Tuning a minibinder against a KANL3/Tex30 hydrolase-like protein

The target is a protein from Actinomycetota containing a KANL3/Tex30 alpha/beta hydrolase-like domain, and the sequence used may be just one domain of it. Its site is a beta strand and the loop that follows, flanked by the N-terminal and C-terminal helices.

Target sequence: MREFAKQLQCETEQLVIGGRSMGGRMCTMAASDEIDPLKVLGVACIGYPLHPPKKPDQLRTAHFGNLHNPLLFISGARDEFGTPEELALAWKLLPNQPTVHMIEKGRHELRDADVQVALLVTQWLQNL

Starting binder, 64 residues: SRERARRIRKALEVVMRFPDPDPSFIIAGGKVYLVPLDPKTDPRLAYLVRNNLGLEIVYLEDLN

Predicted complex (target, then binder):
């Protein structure tokens, strides 16, 4: 992902990256890398996997303090990888306030929310 | 533009339906590039997505 993103940046400097679950987490790590951060306009995380299911003390937030990009988080309120309350506490570690959307009946996969998620990401892009 | 935004929105719907649950994506130049986390994701599915919806898919093997 990083190598291809840098190749695209030779042709345009305006990149947005994101992903579902681990794919989104990897994007947050790429954008906040201490040595060679990927320069992006924003990062979109869909179903950010805050911790493994049933292991809420194993938080995946070590990089949040260096994550300065505009951020979008879209998560299901029934996501076993992180509750709304757990996510809200984790977001306090970010240097800038993210854009947040919780999908009330959504689980980790957000199976029935594909159109809603796509709309929310697109609306966020238009406000960057 | 509104047409660019609509095309990005439709491509993101495909990202949400992609059977690999952990894909990344890149949005650049009005296009959405799908980056599967698992390089062994079935290429026939990627072909169908590209040809039916105009989504560009980048596999890690294409970077070698």
């Amino acid at each position: 992902m990083r190598e291809f993103a840098k190749q695209l940046q030779c042709e345009t400097e305006q990149l947005v990256i994101g992903g579902r679950s681990m794919g989104g987490r990897m994007c947050t790590m790429a954008a906040s890398d201490e040595i060679d951060p990927l320069k992006v306009l924003g990062v979109a995380c869909i179903g950010y996997p805050l911790h493994p299911p049933k292991k809420p003390d194993q938080l995946r937030t070590a990089h949040f303090g260096n994550l300065h990009n505009p951020l979008l988080f879209i998560s299901g309120a029934r996501d076993e990888f992180g509750t709304p309350e757990e996510l809200a506490l984790a977001w306090k570690l970010l240097p800038n306030q993210p854009t947040v959307h919780m999908i009330e009946k959504g689980r980790h996969e957000l199976r029935d929310a594909d159109v809603q998620v796509a709309l929310l990401v697109t609306q966020w892009l238009q406000n960057l | 533009s509104r047409e660019r935004a609509r095309r990005i929105r439709k491509a993101l719907e495909v990202v949400m339906r992609f059977p690999d649950p952990d894909p990344s994506f890149i949005i650049a130049g009005g296009k959405v590039y799908l980056v599967p986390l698992d390089p062994k994701t079935d290429p026939r599915l990627a072909y169908l997505v590209r040809n039916n919806l105009g989504l560009e898919i980048v596999y890690l093997e294409d970077l070698n």

The binder's first strand pairs with the target's Val16 and Gly18. Its helix lies along the target's C-terminal helix, its sheet covers the target's Phe4 and Leu8, and its first loop meets the target's Arg20 to Gly23. All structures and outcomes here are computed, not measured. Each variant is built on and compared with the best design so far, called the reference.

For the F18Y and F25Y variant, the predicted strength of binding shrinks. Binder loop position 18 loses its backbone hydrogen bond to the target's Arg20. On the first strand, Tyr25 still pairs with the target's Gly18 and lies over Gly19. Its hydroxyl may suit this nonpolar patch poorly, though either edit could be responsible.

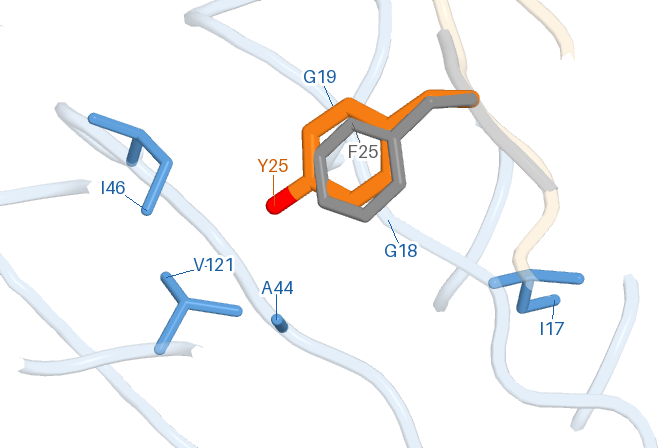
F25Y near target Gly18, Gly19 and Ile46, with the old side chain gray, the new one orange and target residues blue. These views use one predicted model apiece and draw its polar contacts as dashes; a bond that most other predictions lack is treated as absent in the text.

Between the reference and the I27F and Y33F variant, the better predicted binder is the reference. Both strand positions keep their target partners, Val16 and Leu125 for 27, Phe4 and Leu8 for 33. Packing loosens at the binder's Arg17, Ser24 and Ile26, so the bulkier ring at 27 may shift the fit.

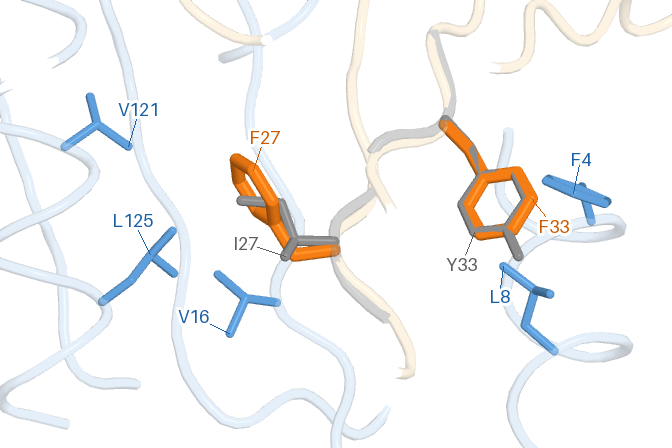
I27F and Y33F with target Phe4, Leu8, Val16 and Leu125.

With G29A and L37N, predicted affinity goes up. Binder loop position 37 moves from the target's Met22 to Met26, while 29 stays at the fringe. The binder's helix also gains contacts with the target's Arg20 and Leu110, suggesting a better overall seating. Both edits enter the reference.

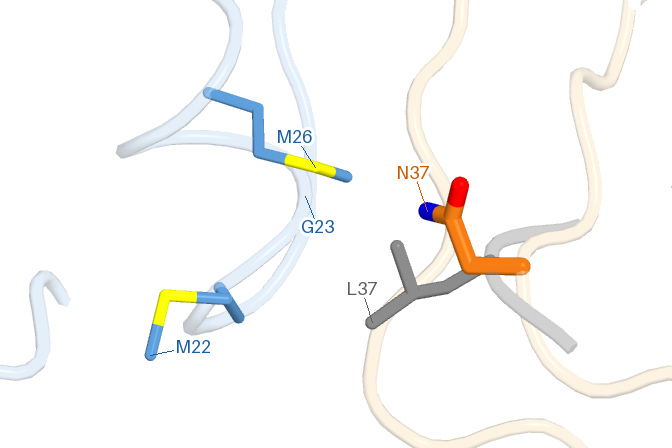
L37N with target Met22, Gly23 and Met26.

Against the target, E13D, D20M and F25Y make for a much worse predicted binder. No reliable pose emerges, so contacts cannot explain the loss. The edits shorten a helix side chain that rested on the target's Val115, remove a loop charge near the target's Arg20, and again put a hydroxyl at 25.

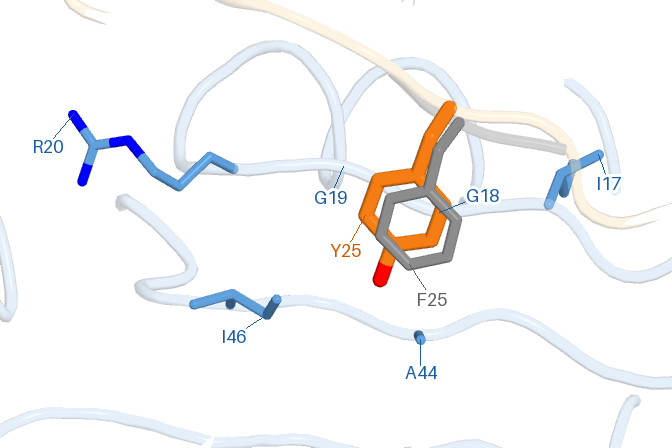
F25Y with target Gly18, Gly19, Arg20 and Ile46.

Carrying I8K, P23D and L53V, the binder is expected to attach far less firmly. Binder loop position 23 keeps its backbone bond to the target's Arg20 but stops packing against it, and helix position 8 and strand position 53 lose their faint contacts. Proline's rigid ring may serve this loop better than an opposite charge does.

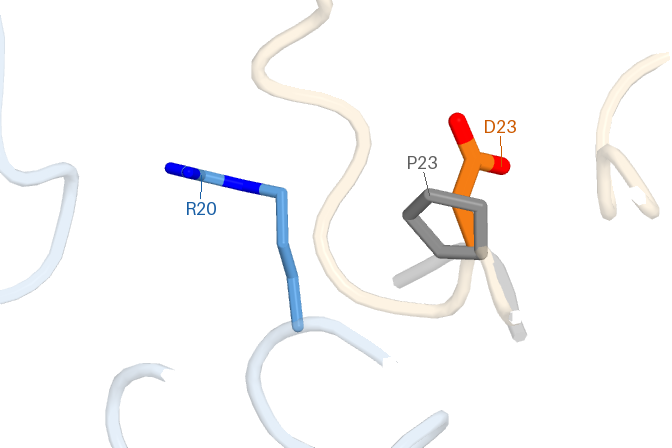
P23D beside target Arg20.

Under D22I, I27V and N37M, the modelled interaction is strongly disfavoured. The binder's Asp22 was hydrogen bonded to the target's Ser21, Met22 and Gly23, whereas isoleucine merely grazes this loop. Positions 27 and 37 keep their partners, making the lost polar anchor the likeliest cause.

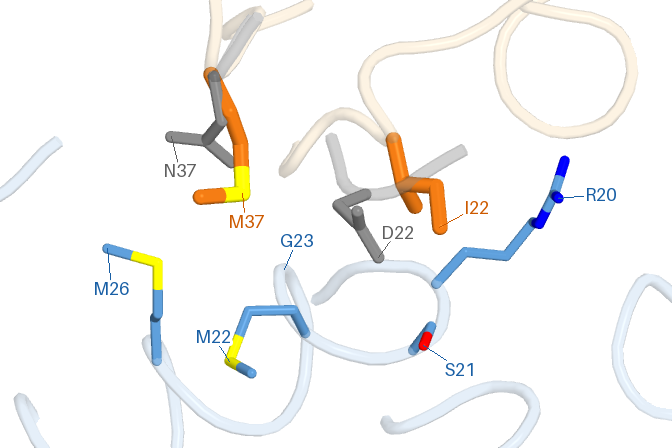
D22I and N37M with target Ser21, Met22, Gly23 and Met26.

For the I27V, N51P and N52D variant, the predicted strength of binding grows. The binder's Val27 keeps its backbone pairing with the target's Val16 but falls short of Leu125. Loop position 52 releases the target's Glu3, and 51 remains off the interface. Meanwhile the binder's Ala46 and Leu60 settle onto the target's Phe4, perhaps because the altered loop repositions them. This becomes the reference.

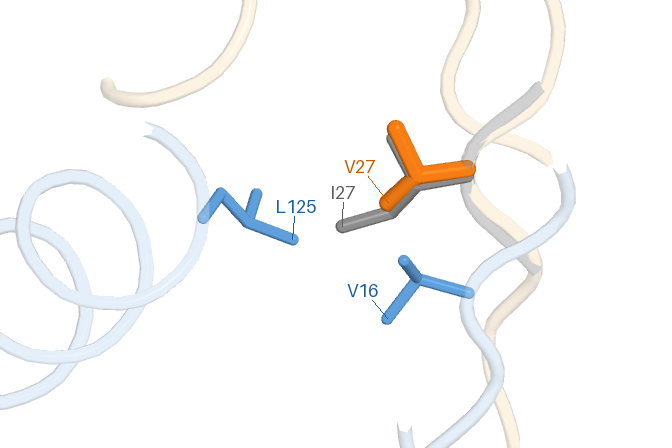
I27V with target Val16 and Leu125.

Of the reference and the F25K and P43F variant, the reference is predicted to bind far better. The variant has no dependable pose. Binder loop position 43 only brushed the target's Phe4, but Phe25 covered its Gly18 and Gly19, where burying a lysine charge would plausibly be costly.

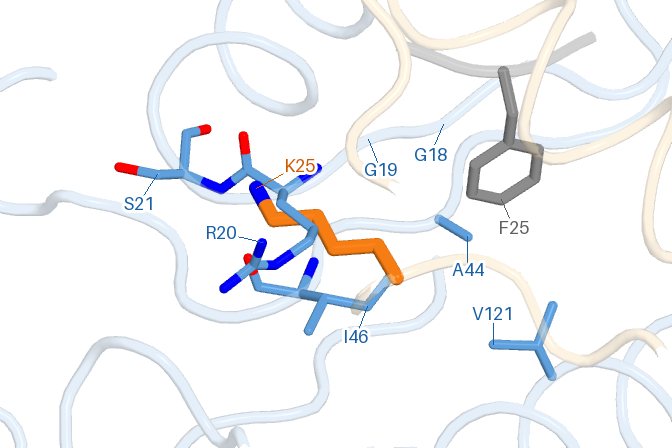
F25K, laid onto the earlier design's pose, with target Gly18, Gly19 and Ile46.

With E13Q, F25Y and L45W, predicted affinity goes down. The binder's Gln13 keeps the target's Val115 but loses Ala118, and Trp45, on the third strand, hardly reaches the target's Phe4. Tyr25 preserves the old contacts, yet it has now appeared in three losing variants, which is suggestive although it is never tested alone.

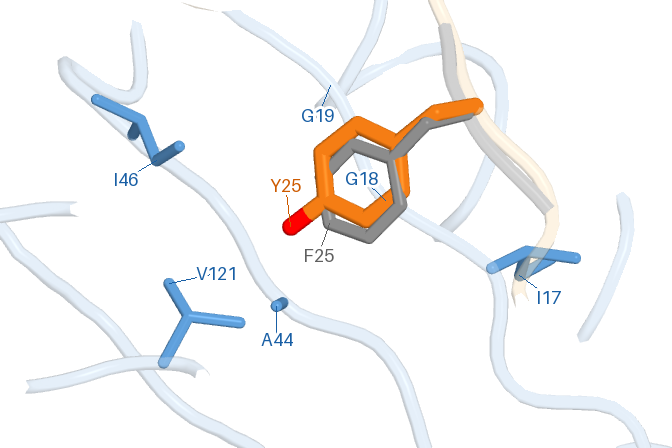
F25Y with target Gly18, Gly19, Ala44 and Ile46.

R17S and S24M make for an essentially unchanged binder in the prediction. Helix position 17 gives up its salt bridge to the target's Asp114. Strand position 24 trades a hydrogen bond to the target's Gly23 for packing on Gly23 and Cys27. The effects may cancel, or both may be small, and the reference stays.

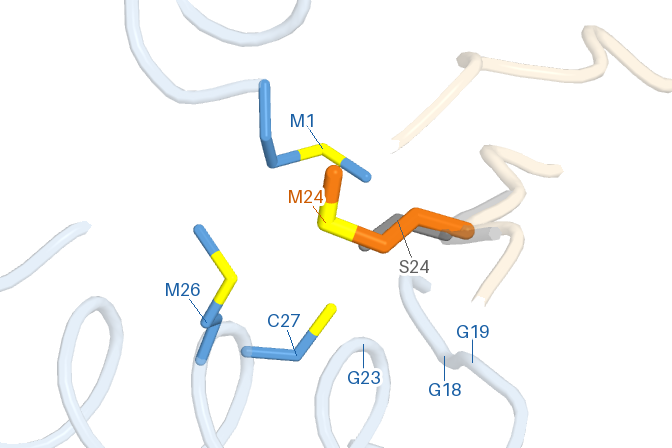
S24M with target Met1, Gly23 and Cys27.

Carrying L45F and L60F, the binder is expected to attach less firmly. The binder's Leu60, in its C-terminal loop, rested on the target's Glu3, Phe4 and Gln7, while phenylalanine retains only Gln7. Phe45 stays marginal. A branched aliphatic side chain probably fits this helix face better than a flat ring.

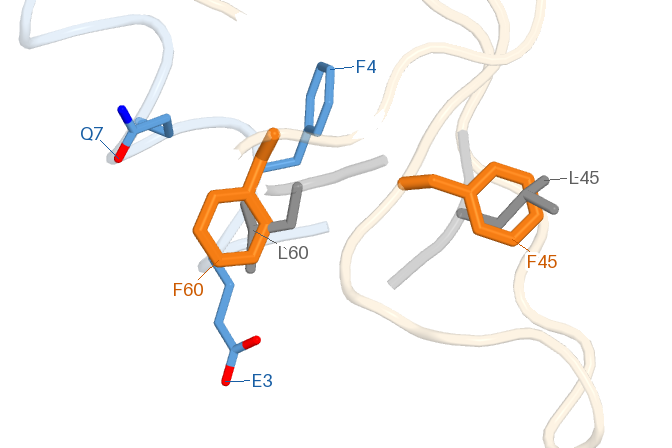
L60F and L45F with target Glu3, Phe4 and Gln7.

Under L12Y, V27N and A28E, the modelled interaction is heavily disfavoured. No trustworthy pose remains to inspect. The binder's Leu12 sat against the target's Ala118 and Val121, where tyrosine may be too large, and the other edits put polar groups on the pairing strand in largely hydrophobic surroundings.

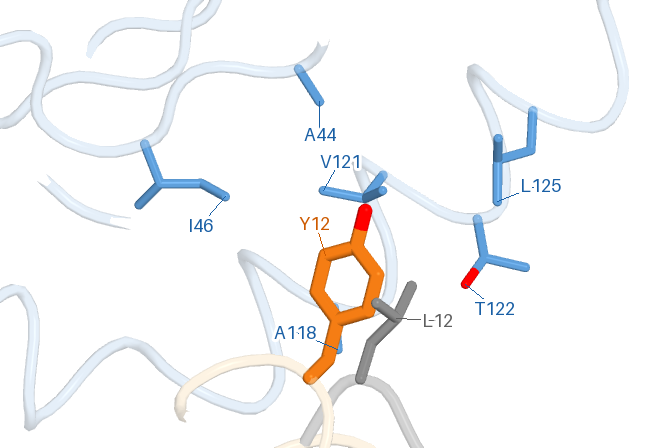
L12Y, laid onto the earlier design's pose, with target Ala118, Val121 and Leu125.

For the A28R and R44M variant, the predicted strength of binding shrinks. The binder's Arg28 packs against the target's Leu8, Thr12 and Leu15, which alanine only skimmed, and loop residue Met44 reaches the target's Glu3. Added contact does not explain a loss, but placing a charge among leucines might.

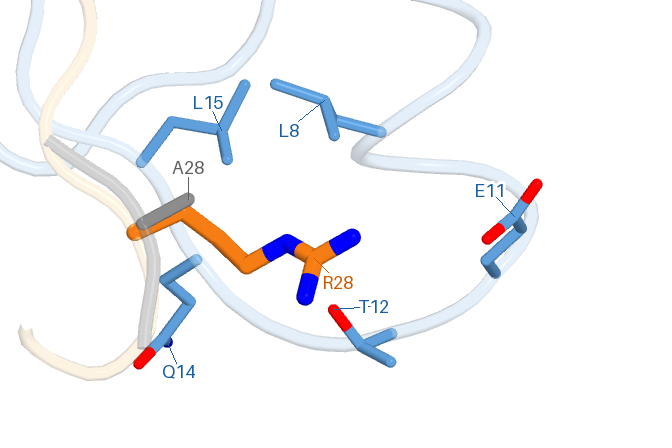
A28R with target Leu8, Thr12 and Leu15.

Between the reference and the V27I and R50K variant, neither is predicted to bind better. The binder's Ile27 regains the target's Leu125, and strand position 50 stays clear of the target. Valine and isoleucine look interchangeable here, hinting that the earlier gain came from N51P or N52D. The reference keeps Val27.

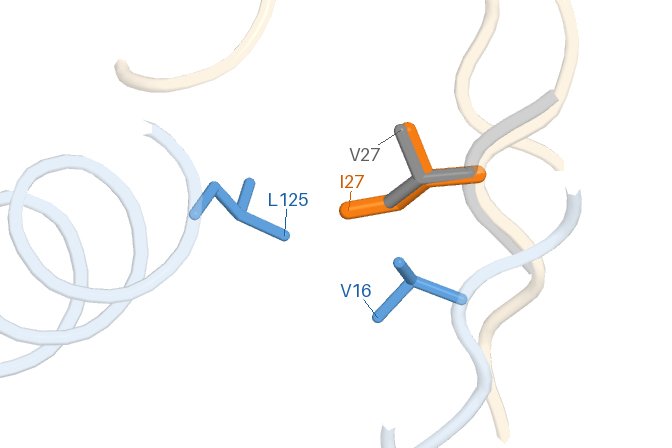
V27I with target Val16 and Leu125.

With D20Q and V49I, predicted affinity goes up. The binder's Asp20 scarcely met the target's Arg20, whereas Gln20 bonds to it through its backbone, as does the binder's Val15. Ile49, on the third strand, makes no lasting target contact. A better loop conformation is a reasonable inference, and both edits join the reference.

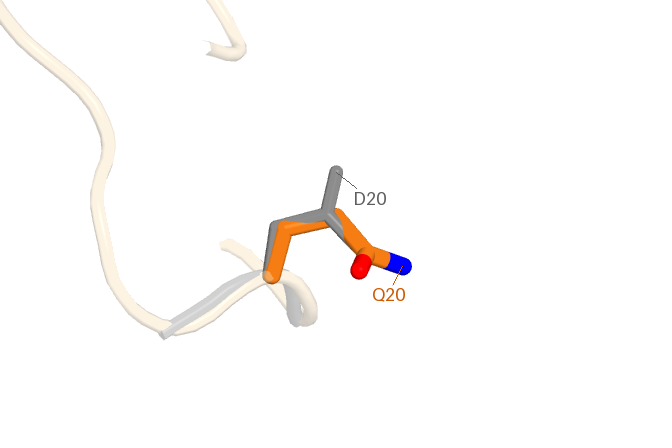
D20Q, with no target residue close enough to be drawn.

R9K and R44K make for a binder of about the same predicted strength. On the helix, Lys9 lies across the target's Ala118, Leu119 and Thr122 as arginine did, so a long aliphatic stem seems sufficient. Position 44 remains peripheral, and neither edit is kept.

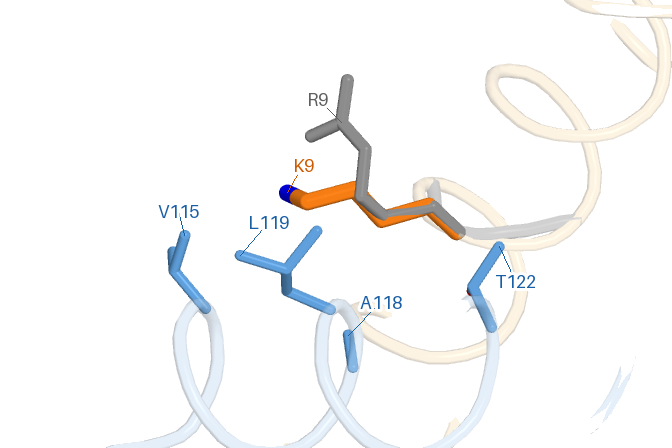
R9K with target Ala118, Leu119 and Thr122.

Carrying S24L, A28W and L45F, the binder is expected to attach less firmly. Its Leu24 adds packing on the target's Gly23 and Cys27, Trp28 adds Leu8 and Glu11, and Phe45 adds little. However, the binder's Val15, Met16 and Phe18 lose their backbone bonds to the target's Arg20, as though the extra bulk displaces them.

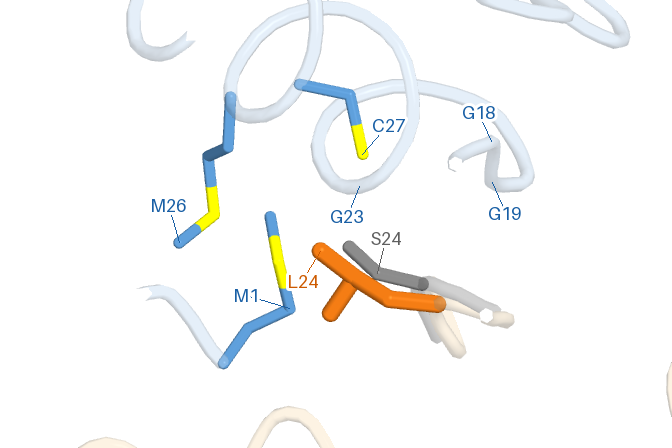
S24L with target Met1, Gly23 and Cys27.

Under P23T, V27S and L45P, the modelled interaction is disfavoured. Binder positions 23 and 27 keep their backbone pairing, but Thr23 no longer packs on the target's Arg20, and Gln20 loses its bond to that arginine. Serine at 27 and proline at 45 are also poor strand formers and may weaken the sheet.

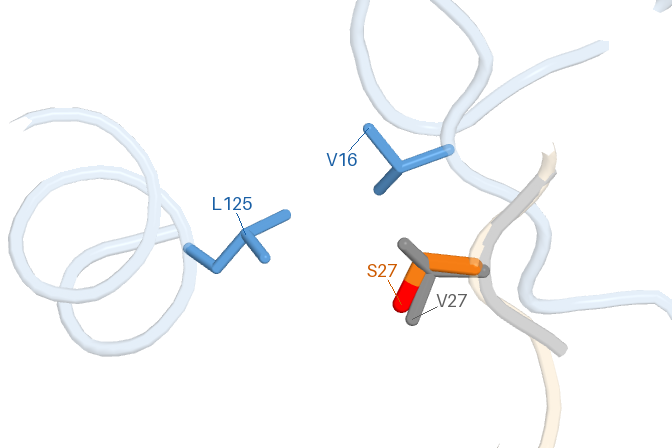
V27S with target Val16 and Leu125.

For the M16W, S24K and N64K variant, the predicted strength of binding shrinks. The binder's Trp16 keeps methionine's target partners, Arg20, Ile46, Asp114 and Val117. Lys24 replaces a hydrogen bond with packing, and the terminal Lys64 reaches the target's Gln7. The binder's Val15 and Phe18 again release the target's Arg20, possibly through crowding.

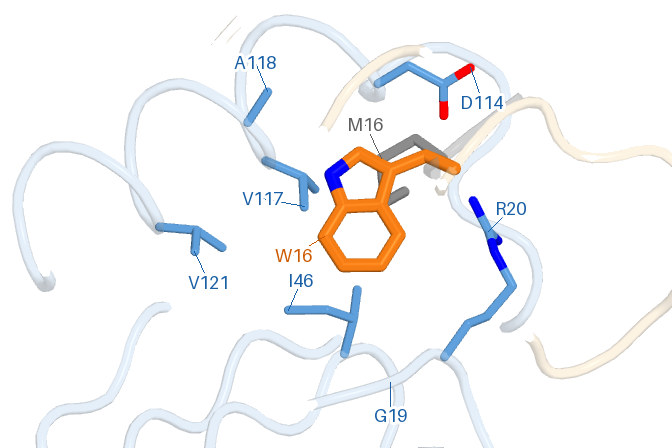
M16W with target Arg20, Ile46, Asp114 and Val117.

The best design overall carries D20Q, I27V, G29A, L37N, V49I, N51P and N52D. It is predicted to bind far better than the start, with a confidently modelled interface.

Final binder: SRERARRIRKALEVVMRFPQPDPSFIVAAGKVYLVPNDPKTDPRLAYLIRPDLGLEIVYLEDLN

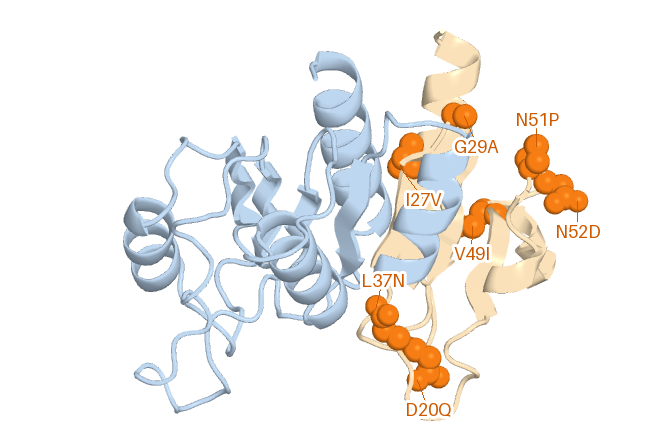
The final complex, with the target pale blue, the binder pale orange and side chains that differ from the start as orange spheres.

Because the edits come in groups, the preferences at single positions remain inferences. The predictions favour a binder that extends the target's sheet, with phenylalanine at 25 over the target's Gly18 and Gly19 and valine or isoleucine at 27 beside Val16. They favour holding the target's Arg20 with backbone hydrogen bonds, keeping a rigid Pro23 against it, and meeting the target's Ser21 to Gly23 with the polar Asp22.

On the flanks, they favour moderate hydrophobic side chains, with the binder's Leu12 and Met16 against the C-terminal helix and Ile26 and Leu60 around the target's Phe4. Position 9 takes arginine or lysine, while 28 seems best left small. They disfavour a hydroxyl or charge at 25, polar residues at 27, a hydrophobe at 22, and added bulk that gains local contacts while loosening the hold on the target's Arg20.